Client: The target is an EthD domain-containing protein from bacteria: MATLVALYKHPADPKAFDDYYTSTHAPLAKTLEGLRNYEISTGPVATPAGDSPYRLAAMLDFDSLDALKAALGSPHGQKVVGDLANFAQAGVDLLMFDTKPA

The starting design is a nanobody: EVQLVESGGGLVKPGGSLRLSCAASGFTVSDYITAWFRQAPGKEREFVSKIDFDGNTYYADSVKGRFTISRDNAKNSLYLQMNSLRAEDTAVYYCARLSFLPELFGDIWGQGTLVTVSS

This is the structural model for those sequences.
């Protein structure tokens, strides 16, 4: 198993960010090849000390790190990654790793 | 197999015109950002022009108004129309497929075609 984590920084316009993510970006991302599970945070993304620099956390699961990379490298995956420029101007941290049961 | 093959280079006089072609195989040109770069002798490779998913075009200042990038989806090809050529346009011209996250996926390059602008 492998996971892509996207951590979106606080945008200049939170309503515009949320509207675009829900109406446009998430529908594109839902059709990534090999996607097994796709979850996003609800409410604030917090730390034990309070606020975090992030507006939204997204977690996308794939069968393997190779499958995740193949999805992002595909024509559709390139459109999904390229779409980040349309709403995530404040920045996004992308993290990818293999997973196993703990 | 993903390939880019440039053609159309040659010798041309200053003020002349030349059209470069880039035939793509193994991928659809409209699915990616595609571009032209060039490398003059003793210089680093430099950006010339690109065309994005939506067909928007971008040019280096040094070629703006003289060069036109286009693509033909039916032929799966990228083109560079070069007008009003100057001696400083002499270079090997490369066709490229650019990717988002290039550290992960890399860019794809052709082998290049030589353009010589000389009296």
């Amino acid at each position: 198993m492998a996971t892509l984590v996207a951590l979106y920084k606080h945008p200049a316009d939170p309503k515009a960010f949320d509207d675009y993510y829900t109406s446009t970006h998430a529908p594109l991302a839902k059709t990534l090849e090999g996607l097994r599970n796709y979850e996003i945070s609800t409410g604030p993304v917090a730390t034990p000390a309070g606020d975090s620099p992030y507006r939204l956390a997204a977690m996308l699961d794939f069968d393997s790190l190779d499958a995740l990379k193949a999805a992002l490298g595909s024509p559709h995956g390139q459109k999904v990654v390229g779409d980040l420029a349309n709403f995530a101007q404040a920045g996004v941290d992308l993290l990818m790793f293999d997973t196993k049961p703990a | 197999e993903v390939q880019l093959v440039e053609s159309g280079g040659g010798l041309v006089k200053p003020g002349g015109s030349l059209r470069l072609s880039c035939a793509a195989s193994g991928f659809t040109v409209s699915d990616y950002i595609t571009a032209w770069f060039r490398q003059a002798p003793g210089k680093e490779r430099e950006f010339v022009s690109k065309i994005d998913f939506d067909g928007n075009t971008y040019y280096a200042d040094s070629v703006k108004g003289r060069f036109t990038i286009s693509r033909d989806n039916a032929k799966n090809s990228l083109y560079l129309q070069m007008n009003s050529l100057r001696a400083e346009d002499t270079a090997v011209y490369y066709c490229a497929r650019l990717s988002f996250l290039p550290e992960l996926f890399g860019d794809i390059w052709g082998q290049g075609t030589l353009v010589t602008v000389s009296s």

How does it sit?

Consultant: Mostly against a helical patch. In the binder's CDR1, Asp31 and Tyr32 cover target Pro75, while CDR2's Phe53 meets target Lys79. In CDR3, Phe100 hydrogen-bonds through its backbone to target Gln78, Leu101 touches target Val81, and Leu104 and Phe105 lie against target Lys69. Numbering runs sequentially along each chain, without an antibody scheme. All structures and outcomes here are computed, so they are plausible estimates rather than measurements.

Client: The binder's Tyr32 rests on target Pro75 and Gln78. What does leucine in its place do?

Consultant: The modelled interaction gets much weaker, with no reliable pose. Leucine probably cannot reproduce the ring's broad, flat contact.

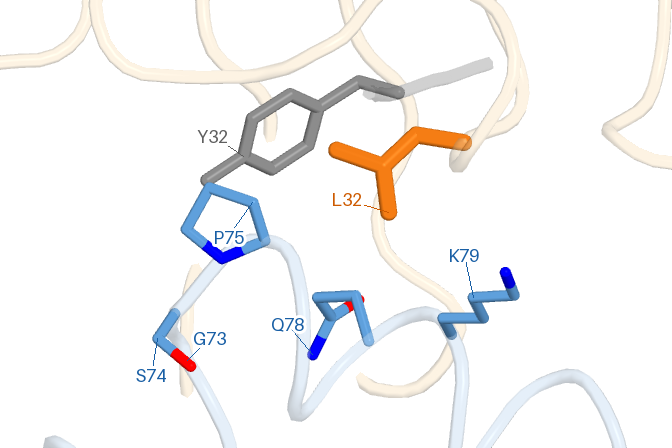
Leucine (orange) in place of Tyr32 (gray), with target Gly73, Ser74, Pro75, Gln78 and Lys79 in blue. Here and below, any dashes link polar atoms that lie close in one sampled model; the description keeps to bonds found in a majority of the models.

Client: And serine in place of Tyr32, with glutamine in place of Phe105, which touches target Lys69, Leu72 and Gly73?

Consultant: The modelled interaction is far weaker, and the binder's placement uncertain. Both replacements remove aromatic surface, so either could be responsible.

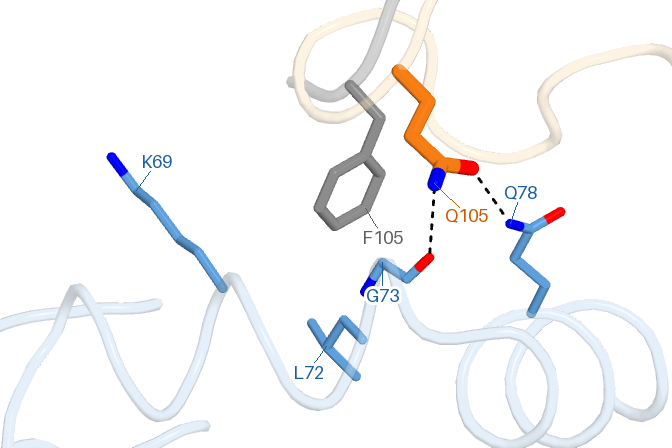
Glutamine in place of Phe105, with target Lys69, Leu72, Gly73 and Gln78.

Client: What about phenylalanine in place of Asp31, which touches target Pro75 and forms a salt bridge with target Lys79?

Consultant: That greatly weakens the modelled interaction, leaving no dependable pose. A bulky hydrophobic ring may suit this spot near a lysine less than an acid does.

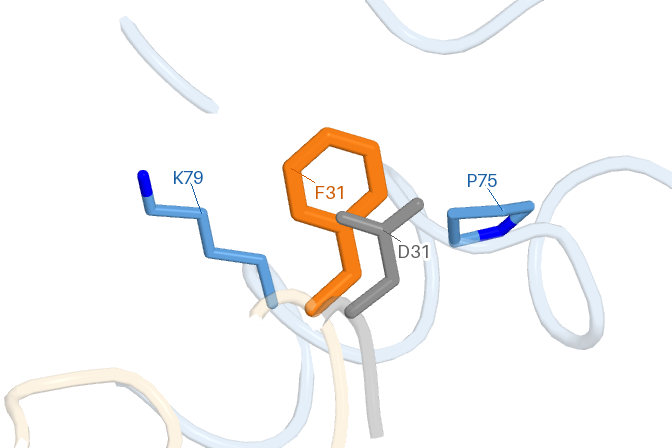
Phenylalanine in place of Asp31, with target Pro75 and Lys79.

Client: Phe53 leans on target Lys79, and Leu104 on target Lys69 and Met96. Suppose we put tyrosine in place of Phe53 and arginine in place of Leu104?

Consultant: The modelled interaction gets much weaker, and no clear arrangement emerges. Arginine may be repelled by target Lys69, but this design cannot apportion blame.

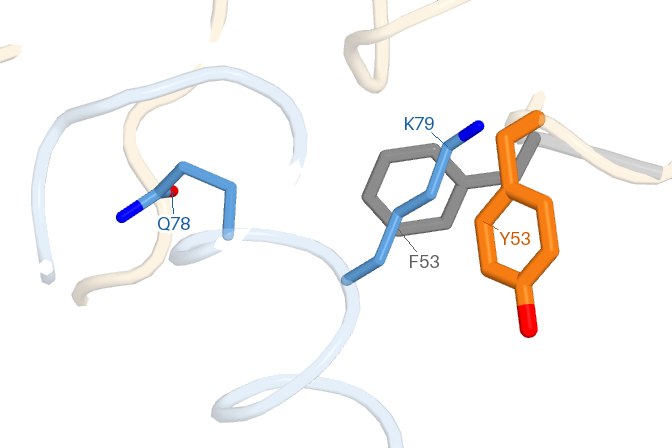
Tyrosine in place of Phe53, laid onto the earlier design's pose, with target Gln78 and Lys79.

Client: How does threonine fare in place of Tyr32, over target Pro75 and Gln78?

Consultant: It gives a far weaker modelled interaction, without a settled pose. Threonine is probably too short to cover both residues.

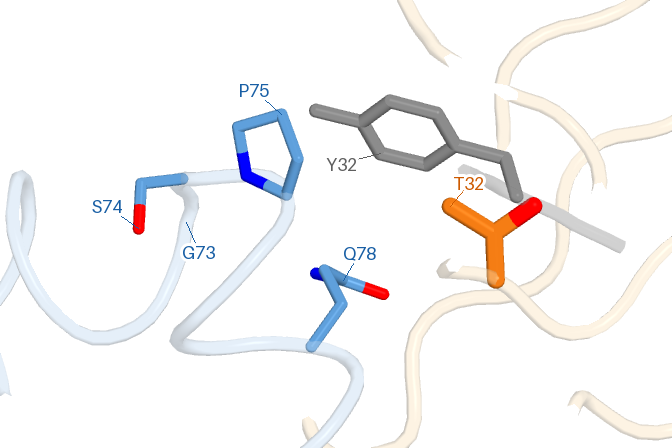
Threonine in place of Tyr32, with target Gly73, Ser74, Pro75 and Gln78.

Client: What about only tyrosine in place of Phe53, against target Lys79?

Consultant: The modelled interaction weakens sharply, so the earlier pair's loss need not come from arginine. The added hydroxyl may be awkward to accommodate, though no trustworthy pose shows why.

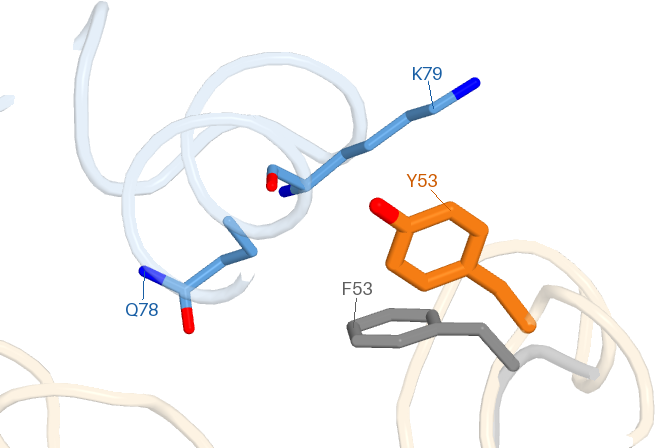
Tyrosine in place of Phe53, with target Gln78 and Lys79.

Client: And aspartate in place of Tyr32, the ring on target Pro75 and Gln78?

Consultant: Again the modelled interaction is much weaker and the placement unresolved. A small charged group is presumably a poor partner for proline's hydrocarbon ring. The starting design remains the running best.

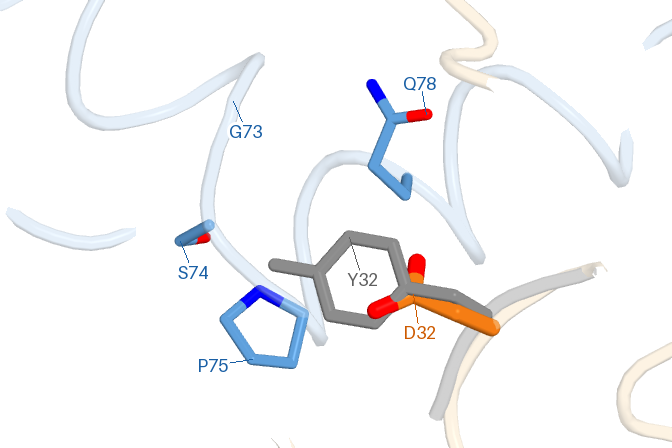
Aspartate in place of Tyr32, laid onto the earlier design's pose, with target Gly73, Ser74, Pro75 and Gln78.

Client: Suppose we put tryptophan in place of both Tyr32, on target Pro75 and Gln78, and Phe53, on target Lys79?

Consultant: The modelled interaction gets much stronger, and this becomes the running best. Each tryptophan keeps its predecessor's partners, although binder Asp31 loses its salt bridge to target Lys79. Larger rings probably cover the proline and the lysine's carbon chain better, but neither replacement can be credited alone.

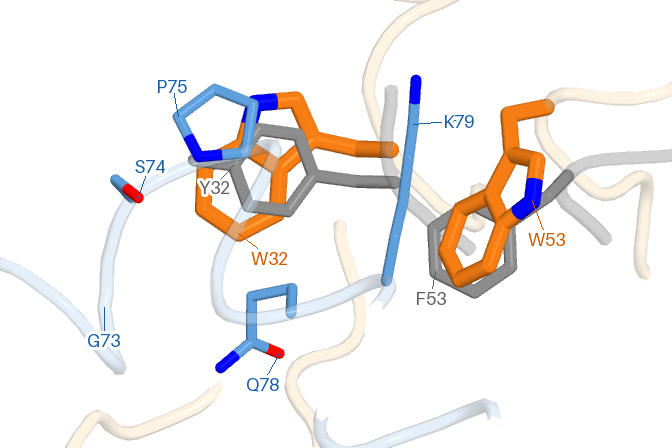
Tryptophans in place of Tyr32 and Phe53, with target Gly73, Ser74, Pro75, Gln78 and Lys79.

Client: From there, what about glutamine in place of Trp53, which lies against target Lys79?

Consultant: The modelled interaction is weaker than the running best's. Glutamine only grazes target Pro75, Gln78 and Lys79, suggesting that the ring's broad contact matters.

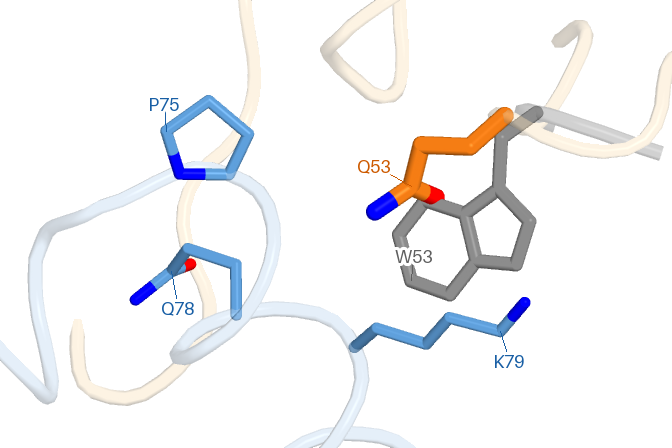
Glutamine in place of Trp53, with target Pro75, Gln78 and Lys79.

Client: Keeping both tryptophans, how about leucine in place of Phe105, on target Lys69, Leu72 and Gly73?

Consultant: A much weaker modelled interaction results, with no credible pose. Hydrophobicity alone seems insufficient; a flat ring may fit better where the target's glycine leaves the helix backbone exposed.

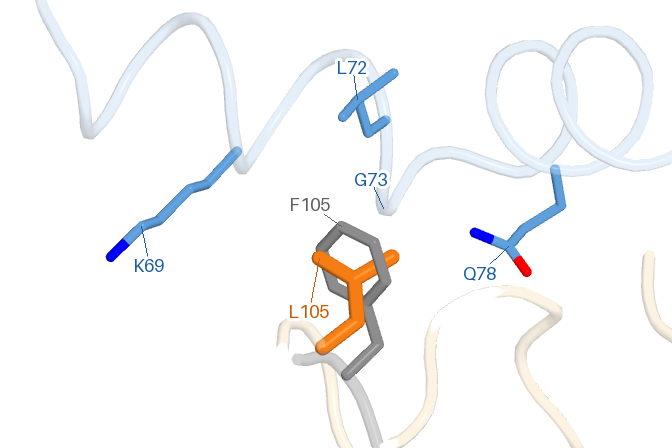
Leucine in place of Phe105, with target Lys69, Leu72, Gly73 and Gln78.

Client: And leucine in place of Trp53, on target Lys79, with glycine in place of CDR3's Ser99, which just brushes target Gln78?

Consultant: The modelled interaction becomes far weaker, and the binder cannot be placed reliably. Leucine offers less surface and glycine may loosen the loop; either could contribute.

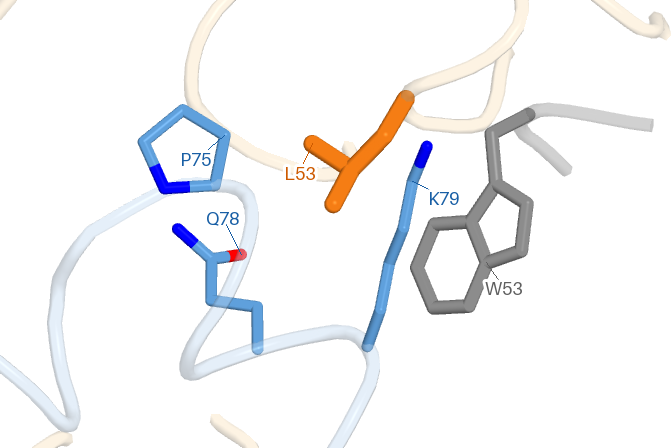
Leucine in place of Trp53, with target Pro75, Gln78 and Lys79.

Client: Asp31 now touches target Pro75, while CDR3's Asp107 has no lasting target contact. What about glutamate in place of Asp31 and asparagine in place of Asp107?

Consultant: Together they make the modelled interaction stronger, and both join the running best. Glu31 still touches target Pro75, and Asn107 finds no steady partner, so the contacts do not explain the gain or show which replacement supplies it.

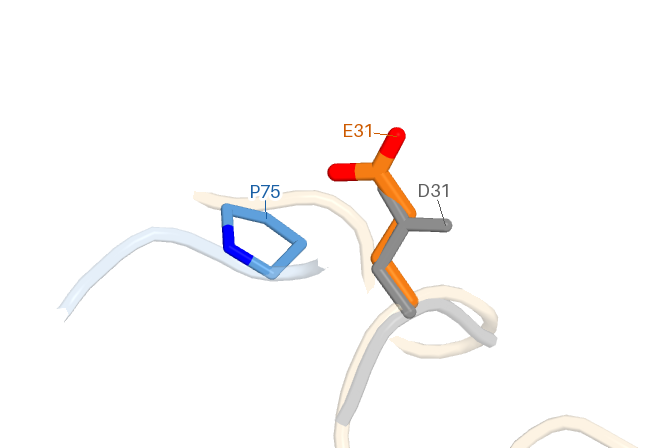
Glutamate in place of Asp31, with target Pro75.

Client: What does valine do in place of Ser99, which only skims target Gln78?

Consultant: The modelled interaction gets stronger, so valine is carried forward too. It sits properly against target Gln78, probably filling a small gap with its compact, nonpolar side chain.

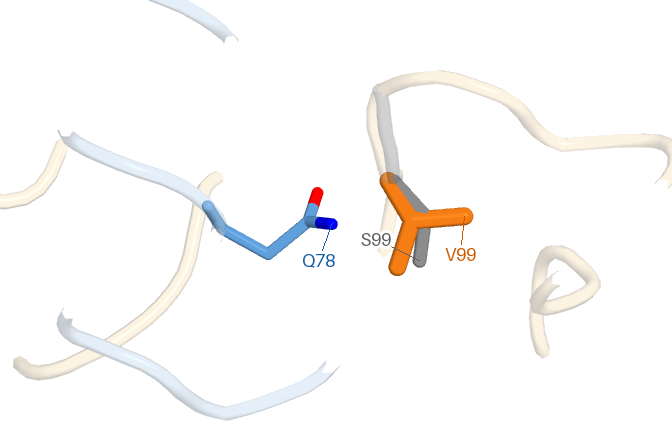
Valine in place of Ser99, with target Gln78.

Client: How about phenylalanine in place of Trp32, on target Pro75 and Gln78, plus leucine in place of Phe105, on target Lys69, Leu72 and Gly73?

Consultant: That makes the modelled interaction much weaker. Phe32 keeps the same partners and binder Trp53 gains target Gln78, but Leu105 misses target Gly73. This fits leucine's earlier cost, though the smaller ring at position 32 may add to it.

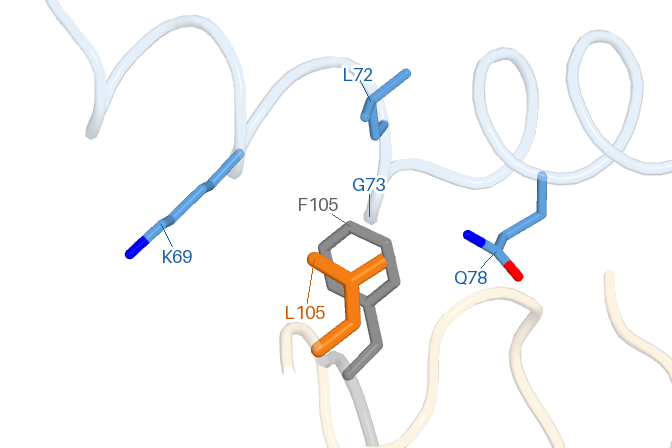
Leucine in place of Phe105, with target Lys69, Leu72, Gly73 and Gln78.

Client: And tyrosine back in place of Trp32, over target Pro75 and Gln78, with asparagine in place of Leu101, which now touches target Val81 and Leu94?

Consultant: The modelled interaction weakens greatly, with no convincing pose. Asparagine likely suits those hydrophobic partners poorly, but its effect is entangled with the loss of tryptophan.

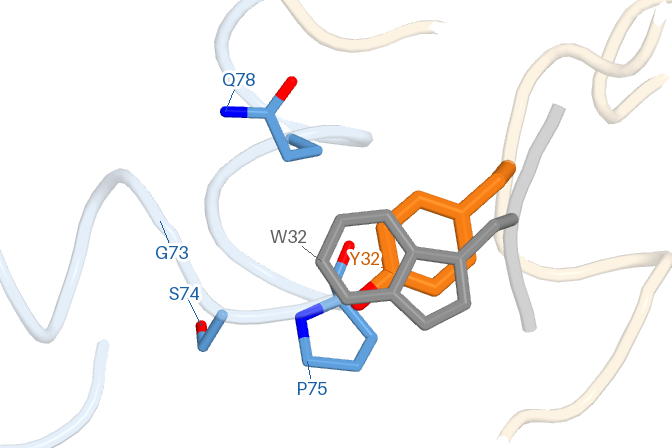
Tyrosine in place of Trp32, with target Gly73, Ser74, Pro75 and Gln78.

Client: Val99 rests on target Gln78. What happens with histidine in its place?

Consultant: The modelled interaction gets far weaker. Histidine keeps that contact and hydrogen-bonds to the backbone of target Leu72, while binder Trp32 and Trp53 gain target Ser74 and Gln78, respectively. However, binder Leu104 loses target Lys69. The larger residue may shift the loop at a cost the new contacts cannot repay.

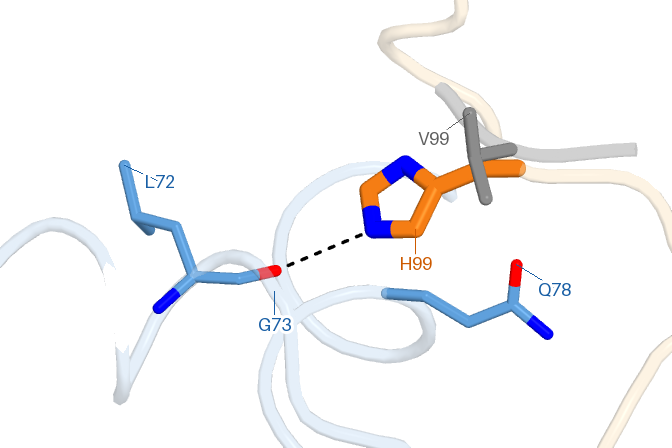
Histidine in place of Val99, with target Leu72, Gly73 and Gln78.

Client: What about threonine in place of Val99, on target Gln78, and isoleucine in place of Phe105, on target Lys69, Leu72 and Gly73?

Consultant: This design's modelled interaction is much weaker. Thr99 hydrogen-bonds to target Gln78, and Ile105 retains only target Gly73. Binder Leu101 and Leu104 pick up target Leu72, but Phe100 stops packing against target Gln78 and Leu104 leaves target Met96. CDR3 seems to settle into a poorer fit, which either replacement could cause.

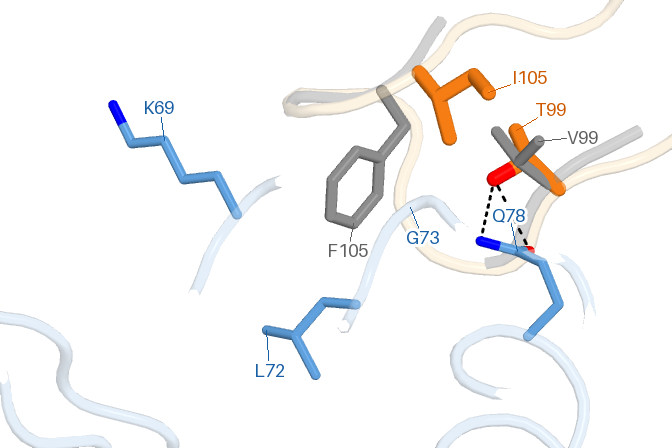
Isoleucine in place of Phe105 and threonine in place of Val99, with target Lys69, Leu72, Gly73 and Gln78.

Client: And isoleucine in place of Glu31, on target Pro75, with glutamine in place of Trp53, on target Lys79?

Consultant: The modelled interaction comes out far weaker. Ile31 still touches target Pro75 and Gln53 hydrogen-bonds to that proline's backbone, but binder Trp32 loses target Gln78. Glutamine is already unfavorable alone in an earlier design, and removing the acid may compound that.

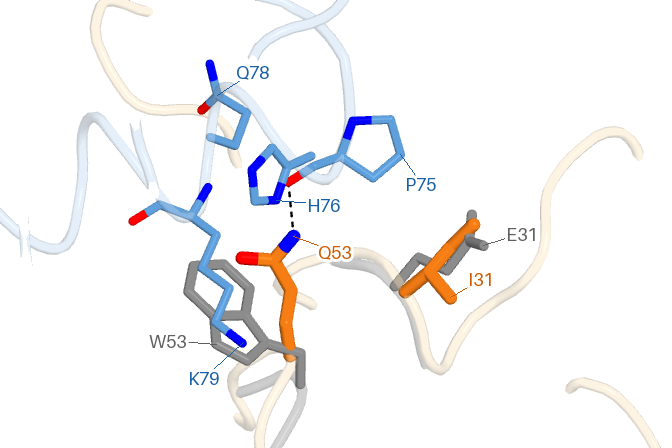
Glutamine in place of Trp53 and isoleucine in place of Glu31, with target Pro75, His76, Gln78 and Lys79.

Client: Which design is best overall?

Consultant: The one carrying Glu31, Trp32, Trp53, Val99 and Asn107: EVQLVESGGGLVKPGGSLRLSCAASGFTVSEWITAWFRQAPGKEREFVSKIDWDGNTYYADSVKGRFTISRDNAKNSLYLQMNSLRAEDTAVYYCARLVFLPELFGNIWGQGTLVTVSS

Its modelled interaction is much stronger than the starting design's, and its interface is predicted with confidence.

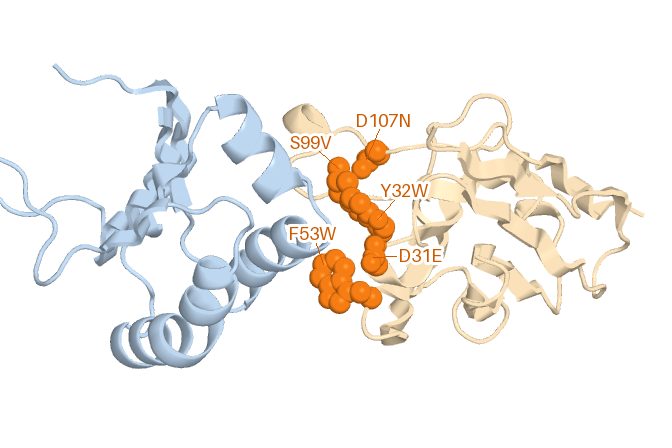
The whole final complex, with the target pale blue, the binder pale orange and side chains that differ from the start as orange spheres.

Client: So what does this target want from a binder?

Consultant: The predictions favor broad aromatic surfaces against its helical patch: tryptophan at binder position 32 over target Pro75 and Gln78, paired with tryptophan at 53 along target Lys79, and phenylalanine at 105 over target Lys69, Leu72 and Gly73. They also favor compact, nonpolar valine at 99 beside target Gln78.

The best design retains Phe100 against target Gln78, Val81 and Gly82, Leu101 against target Val81 and Leu94, and Leu104 against target Lys69 and Met96, though none is varied alone. An acid at binder position 31 seems preferred even without a salt bridge, with glutamate supported only alongside Asn107.

The predictions argue against nonaromatic residues at binder positions 32 and 105, tyrosine or glutamine at 53, histidine at 99 and hydrophobic residues at 31. They also discourage trading close packing for hydrogen bonds, since the designs whose replacements add such bonds all have weaker modelled interactions.